# Mutating a nanobody against a bacterial DUF1330 protein

The starting design is a nanobody that sits across a helix and the neighboring strands of its target, a bacterial DUF1330 domain-containing protein. All structures here are modeled, and the effects on binding are estimates that no experiment has tested.

Target: MLLGCLTSIFEVIHISIKTEKNLEETKKVPKGYWINHVEEIIDQEAFNRYVTKVNALIERGEFKMIAIGPVAKTQIGAKDMQFAAVAEFETFEKAMSFKSHPDYIDALNELGADEIMSVKRTSCVVSG

Starting design: EVQLVESGGGLVQAGGSLRLSCVASGITSGLFFMAWYRQPPGNERDWVATIAFTLTNYADSVKGRFTVSRDNAKNTLYLQMNSLEPEDTATYYCWDLLRNIWGQGTLVTVSS

Folding the sequences together gives this model.
């Protein structure tokens, strides 16, 4: 009976990884991703209010961050970016349309009518 | 004015545990982009852990032993440190990445 409980920690981890991969494969629709780089935060308080509203969207499951943090190294390029983030949406369609979502627009309004005066950043959408 | 204050450092035997706290004051929004760094005696600051929204990341040297978390209601960032080793001896700092503000540090000494 002891062998029937658990054989190794690696087998438990492997099963967990397999299960997550299988779930993604059975959805049959591609995920979508926002690839974001922040070059400079110009209006810190406006950006903080934006981030607060973005956090609420993440907490209710509109998307999730799968990589985010300060840029550890710029490998190629003329500009040093401060932060980078990869957001994952359940579908590519949602990633393509989310910039127009009313609650995201509400967050964008914290950055003002001319966002570049609050933060310098780039953002693009790619399909999984 | 936003300030970060670390606490919870001290002297602990190897194999022991400590929980560090970093309390933010003067802040009206949450602590969404935060990191722990440490500075061993006579060395530069080293990255330890980051918490960004729901995502956490750790330096390889602490992965599996340290856990970063936060309590938004208390504007407090935590670092749970288990299975401490003498090499973990350092002054530990919290950093608010968005505001580029550091705390004053709290000293952790791990005796062999």
């Amino acid at each position: 009976m002891l062998l029937g409980c658990l054989t190794s920690i690696f087998e438990v981890i492997h099963i967990s990884i397999k299960t997550e991969k299988n779930l993604e494969e059975t959805k049959k629709v591609p995920k979508g991703y926002w690839i974001n780089h922040v070059e400079e935060i110009i209006d810190q308080e406006a950006f903080n209010r934006y981030v607060t509203k973005v956090n609420a969207l993440i907490e209710r499951g509109e998307f999730k961050m799968i990589a985010i943090g300060p840029v550890a190294k710029t490998q190629i390029g003329a500009k040093d970016m401060q932060f980078a983030a990869v957001a994952e949406f359940e579908t590519f369609e949602k990633a393509m349309s989310f910039k127009s979502h009313p609650d995201y627009i509400d967050a964008l309004n914290e950055l003002g009518a001319d966002e570049i005066m609050s933060v310098k950043r780039t953002s693009c959408v790619v399909s999984g | 004015e936003v300030q970060l204050v670390e606490s919870g450092g001290g002297l602990v035997q190897a194999g022991g545990s400590l929980r560090l706290s970093c309390v933010a004051s003067g802040i009206t929004s949450g602590l969404f982009f935060m990191a722990w760094y440490r500075q061993p005696p006579g060395n530069e600051r080293d990255w330890v852990a980051t918490i960004a929204f729901t995502l956490t990341n750790y330096a390889d040297s602490v992965k599996g032993r340290f856990t970063v978390s936060r309590d938004n209601a208390k504007n407090t960032l935590y670092l749970q440190m288990n299975s401490l080793e003498p090499e973990d001896t350092a002054t530990y700092y919290c950093w608010d990445l968005l505001r580029n503000i550091w705390g004053q540090g709290t000293l952790v000494t791990v005796s062999s």

Numbering is sequential along each chain, with no antibody scheme. In CDR1, binder Phe32 rests on the target helix and Phe33 on a strand. In CDR2, Phe53 spans helix and strand, with Ala52 and Leu55 on the strand side. CDR3 contributes Leu97, Leu98 and Arg99. Each trial modifies the current lead, initially this design.

## Trial 1: F33L+A52L+T54S+R99I

Binder Phe33 and Ala52 touch target Ile68, Thr54 grazes target Ile58, and Arg99 meets target Gln44. The combination is predicted to be damaging. Those contacts survive, Leu33 also reaches target Phe83, and binder Thr28 gains a backbone hydrogen bond to target Asn48, so the contacts do not explain the setback.

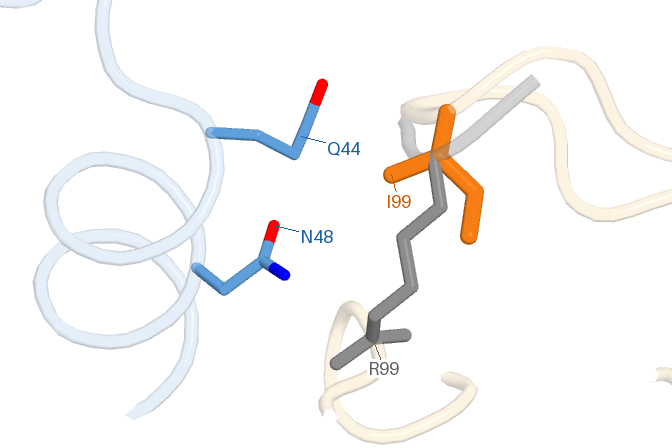
R99I beside target Gln44 and Asn48, with the old side chain gray, the new one orange and target residues blue. The close-ups each come from a single predicted structure, whose polar contacts are dashed; the text follows the consensus of the predictions, so the two can differ.

## Trial 2: F33I+L55I+L98Y+R99S

Binder Phe33 and Leu55 cover target Ile66 to Ile68, while Leu98 and Arg99 together engage target Gln44, Phe47 and Val51. Replacing them is predicted to be damaging, and the nanobody cannot be placed reliably. Tyrosine may be too bulky at 98, but no mutation is isolated.

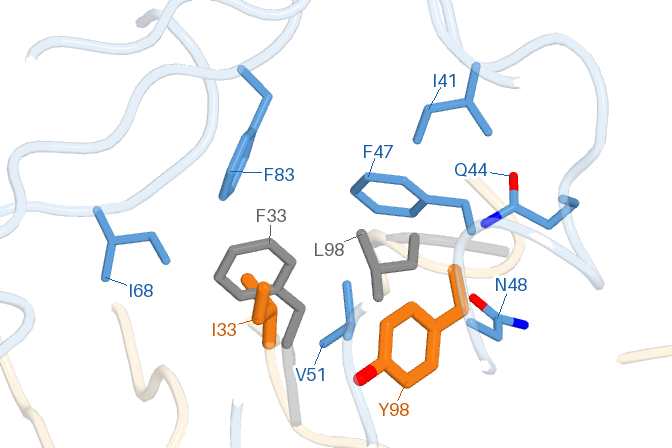
L98Y and F33I among target Gln44, Phe47, Val51 and Ile68.

## Trial 3: F32E+R99F

Binder Phe32 lies against target Val51, Thr52 and Asn55, and Arg99 against target Gln44. This pair is predicted to be severely damaging. No dependable pose emerges, plausibly because burying glutamate in place of an aromatic ring strips water from a charge.

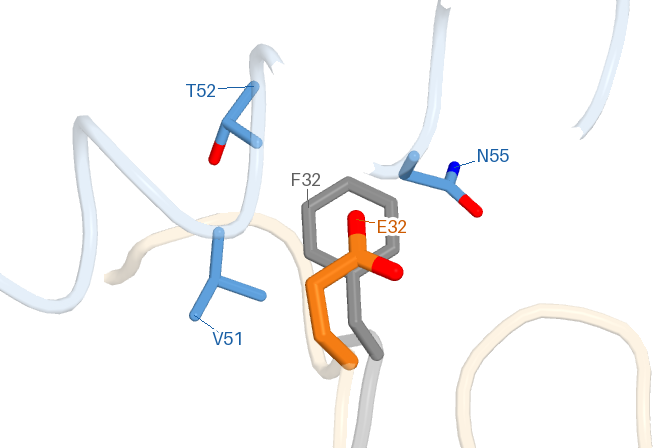
F32E with target Val51, Thr52 and Asn55.

## Trial 4: L55K+L97D+L98F+R99F

Binder Leu55 covers target Ile66 and Ala67, Leu97 covers target Pro70 and Phe83, and Leu98 and Arg99 meet the helix. The set is predicted to be very damaging, leaving the binding geometry uncertain. Putting charges against nonpolar patches is a likely contributor.

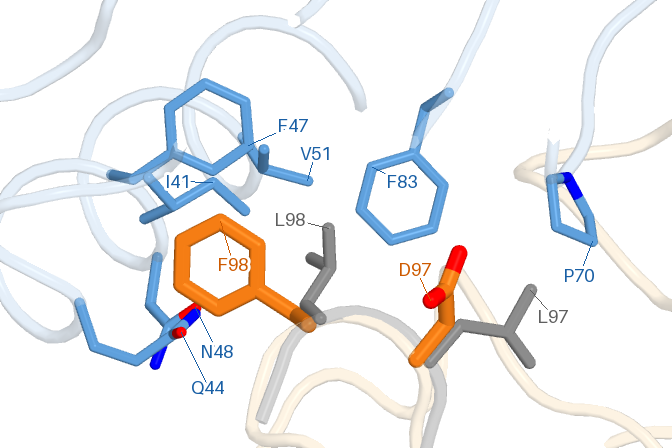
L98F and L97D, laid onto the earlier design's pose, near target Phe47, Val51, Pro70 and Phe83.

## Trial 5: G30S+F32S+T54Y+L55I

Binder Gly30 and Thr54 only brush target Thr52 and Ile58, respectively, whereas Phe32 presses on the helix and Leu55 on the strand. The prediction is strongly damaging, with no settled placement. Serine at 32 probably leaves a gap where the ring was.

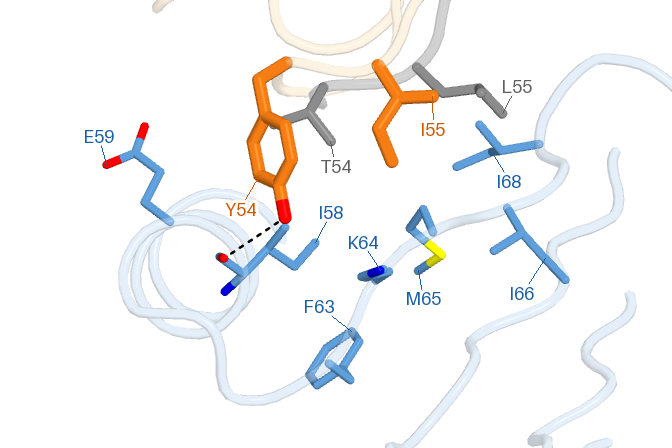
L55I and T54Y near target Ile58, Glu59, Met65 and Ile66.

## Trial 6: S29D+L97Q

Binder Ser29 skims target Asn48 and Thr52, and Leu97 rests on target Pro70 and Phe83. These mutations are predicted to be advantageous, and the variant becomes the current lead.

Asp29 settles against target Asn48, though near the like charge of target Glu45, and Gln97 keeps only target Pro70. Binder Thr54 now packs against target Ile58, while Arg99 loses its packing with target Gln44. A closer fit along the helix may outweigh the losses.

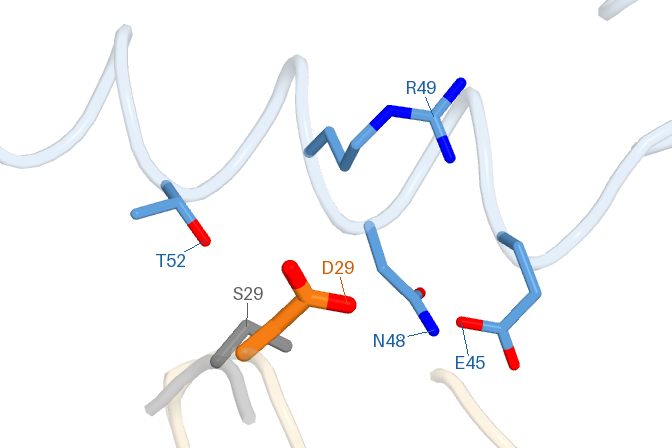
S29D with target Glu45, Asn48, Arg49 and Thr52.

## Trial 7: Q97F+L98V

In the current lead, Gln97 touches target Pro70, and Leu98 lies on target Phe47 and Phe83. Changing both is predicted to be advantageous, and the pair is carried forward.

Phe97 covers target Gly69, Pro70 and Phe83. Val98 contacts target Ile41, Phe47 and Phe83 and makes a backbone hydrogen bond to target Gln82. Binder Phe33 also gains target Val51, and Leu55 gains target Met65 and Ile68. Aromatic rings stack well on glycine and proline, and the broader nonpolar contact probably helps.

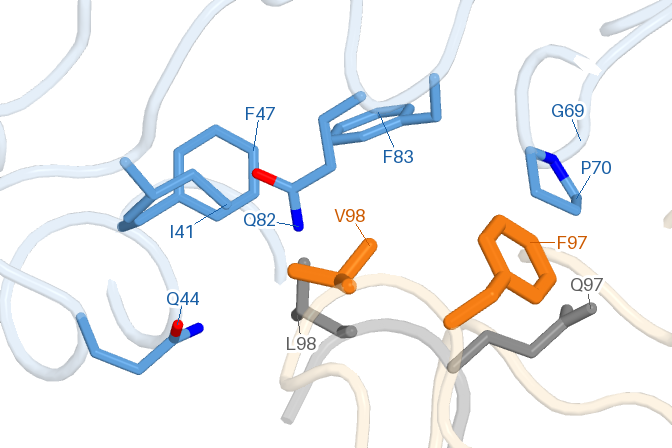
L98V and Q97F among target Ile41, Phe47, Gly69, Pro70, Gln82 and Phe83.

## Trial 8: F32P+T56P+F97I+V98L

Binder Phe32 sits on the helix, Phe97 and Val98 share target Phe83, and Thr56 has no consistent partner. Together the mutations are predicted to be highly damaging, and no convincing complex forms. The prolines may distort the backbone, and two aromatic surfaces disappear.

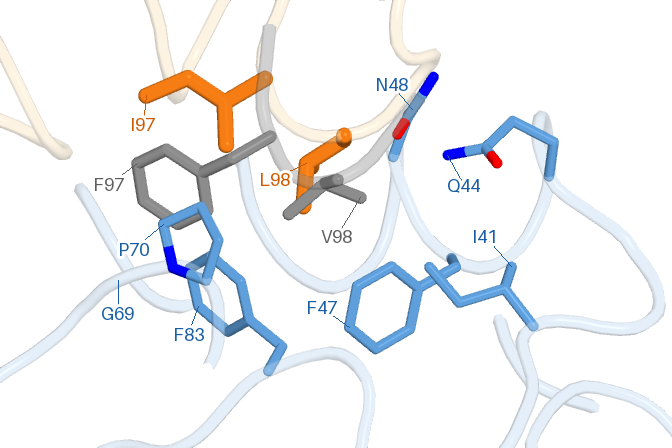
V98L and F97I near target Phe47, Gly69, Pro70 and Phe83.

## Trial 9: F32L+T56P+F97G+V98L

The same binder positions change, including Phe32 over target Val51 and Phe97 over target Pro70. This version is also predicted to be highly damaging, its pose unresolved. Leucine keeps position 32 nonpolar, but glycine removes the side chain at 97 and Pro56 recurs, so several causes are possible.

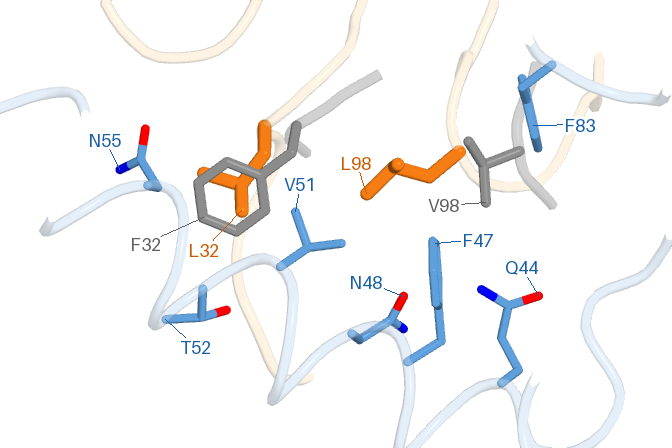
V98L and F32L near target Phe47, Val51, Thr52 and Asn55.

## Trial 10: F32S+T50A+L55M+F97L

Binder Phe32 meets the helix, Thr50 grazes target Ile68, Leu55 runs along target Met65 to Ile68, and Phe97 caps target Pro70. A severely damaging effect is predicted. With no trustworthy pose to inspect, the loss of both rings is a reasonable suspect.

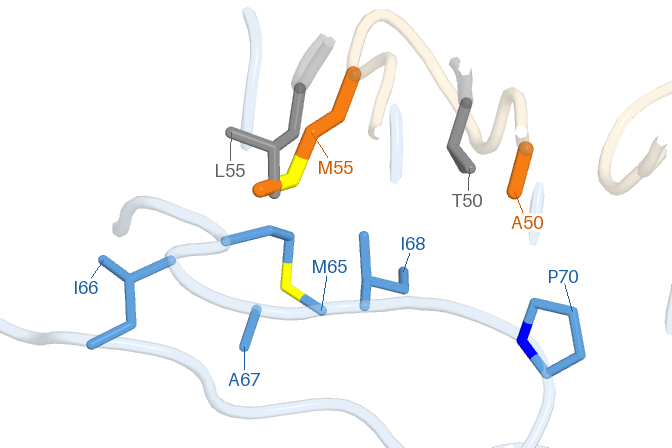
L55M and T50A beside target Met65, Ile66, Ala67 and Ile68.

## Trial 11: D29F+F53W+L55P+F97M

Binder Asp29 hydrogen-bonds to target Asn48, and Phe53 nestles among target Val51, Val54, Asn55, Ile58, Met65 and Ile68. Binder Leu55 and Phe97 cover the strand surface. The combination is predicted to be very damaging and yields no clear binding mode. Proline at 55 may bend CDR2 away from the strand, though any of these mutations could contribute.

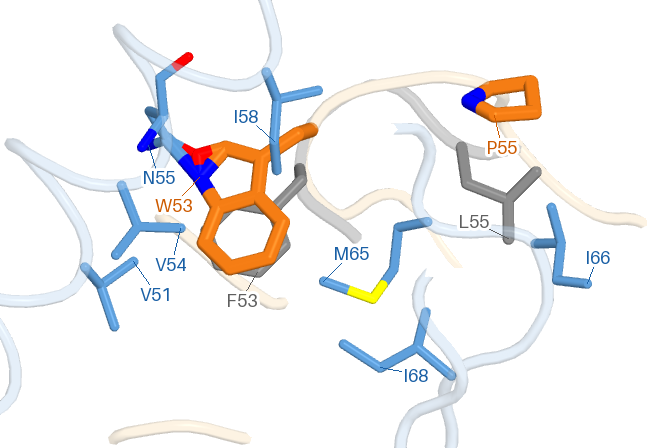
F53W and L55P among target Val51, Ile58, Met65 and Ile68.

## Trial 12: F32V+W95Y

Binder Phe32 spans target Val51, Thr52 and Asn55, while Trp95 leans on target Pro70. Shrinking both is predicted to be strongly damaging. Val32 retains only target Val51, and Tyr95 makes no lasting contact, suggesting that reach matters as well as hydrophobicity.

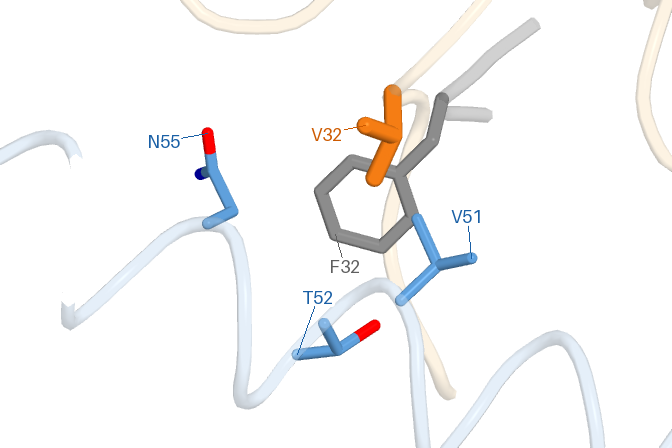
F32V with target Val51, Thr52 and Asn55.

## Trial 13: D29Q+F53W+T54L+V98L

Binder Asp29 hydrogen-bonds to target Asn48 near target Glu45, and Phe53 lies between helix and strand. Binder Thr54 meets target Ile58, and Val98 touches target Ile41, Phe47, Gln82 and Phe83. The set is predicted to be advantageous and passes into the current lead.

Gln29 packs against target Asn48 and Arg49 and hydrogen-bonds to target Thr52, while binder Thr28 gains a hydrogen bond to target Glu45. Trp53 keeps the old ring's contacts and adds a hydrogen bond to the backbone of target Val51. Leu54 reaches target Ile58 and Glu59. Leu98 lies on target Phe47, Asn48 and Val51, with a backbone hydrogen bond to target Gln44.

Relief of charge repulsion and fuller helix contact probably contribute. F53W and V98L both appeared in damaging sets, so a combination's outcome need not apply to each member.

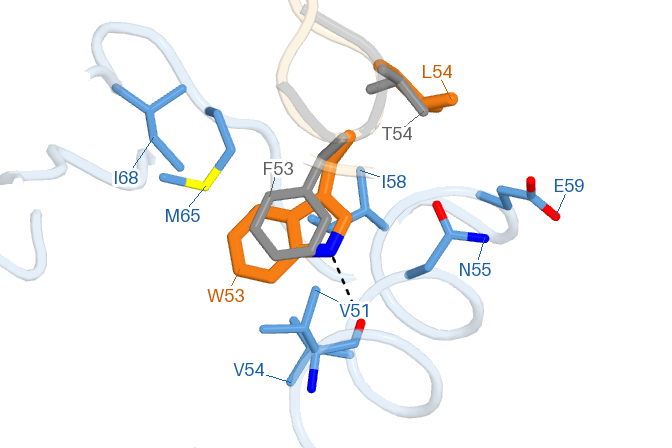
F53W and T54L among target Val51, Asn55, Ile58, Glu59 and Met65.

## Trial 14: T28K+F33L+L54I+R99S

Binder Thr28 hydrogen-bonds to target Glu45, Phe33 bridges target Val51 and Ile68, Leu54 covers target Ile58 and Glu59, and Arg99 skims the helix. These replacements are predicted to be severely damaging, and placement becomes unreliable. Lysine could in principle pair with the glutamate, but lost packing may matter more.

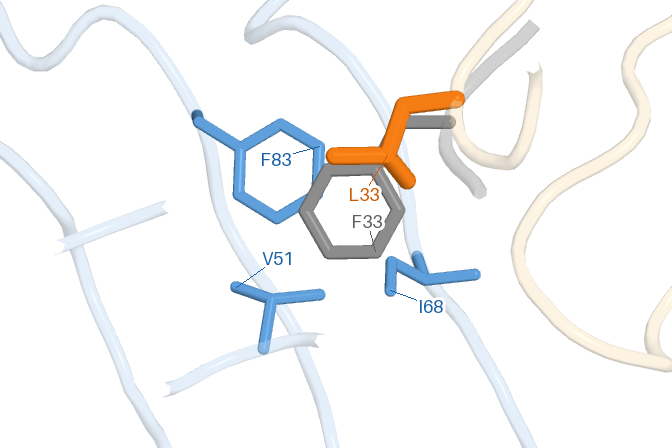
F33L with target Val51, Ile68 and Phe83.

## Trial 15: Q29F+W53F+L54I+L98F

Binder Gln29, Trp53 and Leu98 hydrogen-bond to target Thr52, Val51 and Gln44, respectively, and Leu54 rests on target Ile58. The predicted effect is highly damaging, with no well-defined complex. Phenylalanine's side chain cannot hydrogen-bond, which may be costly at 29 and 53.

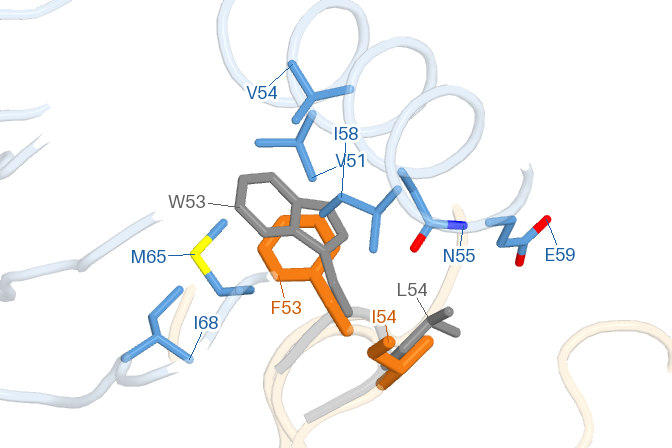
W53F and L54I among target Val51, Ile58, Glu59 and Met65.

## Trial 16: G30H+F33L+F97Y+R99F

Binder Gly30 and Arg99 lightly touch the helix, Phe33 contacts target Val51 and Ile68, and Phe97 covers target Gly69 and Pro70. This set is predicted to be very damaging, leaving the pose in doubt. Added bulk at the edges or loss of the ring at 33 could be responsible.

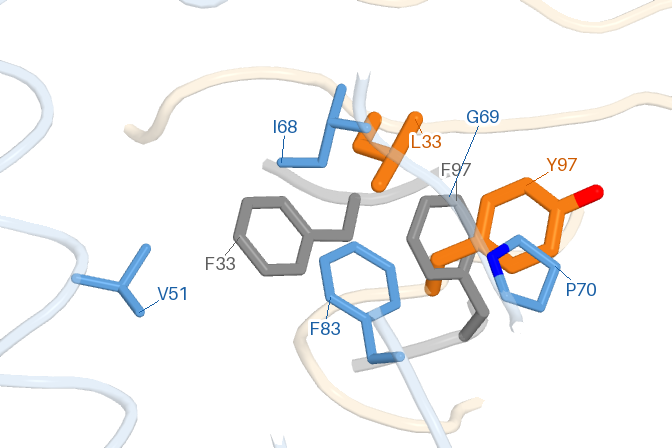
F97Y and F33L near target Val51, Ile68, Gly69 and Pro70.

## The final design and what the target wants

The best design comes from trial 13 and carries S29Q+F53W+T54L+L97F relative to the start. It is predicted to bind far better than the starting design, with a confidently modeled interface.

Final design: EVQLVESGGGLVQAGGSLRLSCVASGITQGLFFMAWYRQPPGNERDWVATIAWLLTNYADSVKGRFTVSRDNAKNTLYLQMNSLEPEDTATYYCWDFLRNIWGQGTLVTVSS

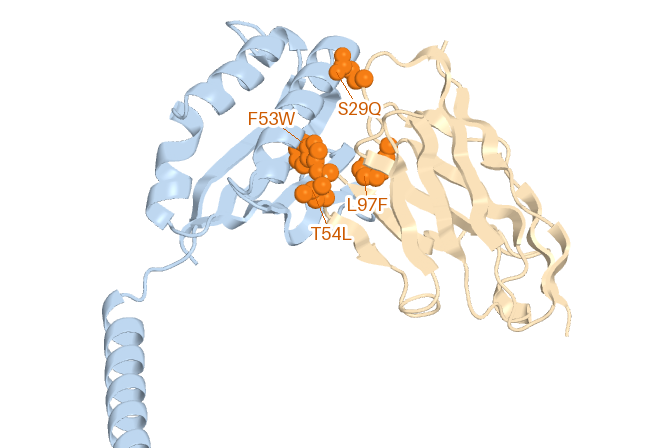
The whole final complex, target pale blue and binder pale orange, with side chains that differ from the start as orange spheres.

The predictions favor an aromatic core on the binder: Phe32 on the helix, Phe33 and Trp53 bridging target Val51 and Ile68, and Trp95 and Phe97 against target Pro70. Around it they favor aliphatic side chains, with leucine at 54 and 55 and leucine or valine at 98. At the helix's polar edge, they favor neutral hydrogen-bonding residues such as binder Thr28 and Gln29.

They disfavor combinations that shrink the aromatic core, put charges against nonpolar patches or introduce prolines in or beside the binding loops. Every set replacing binder Phe32, Phe33, Leu55 or Arg99 is predicted to be damaging, although Arg99's light contact offers little explanation. Because mutations always come in groups, each position's preference remains an inference.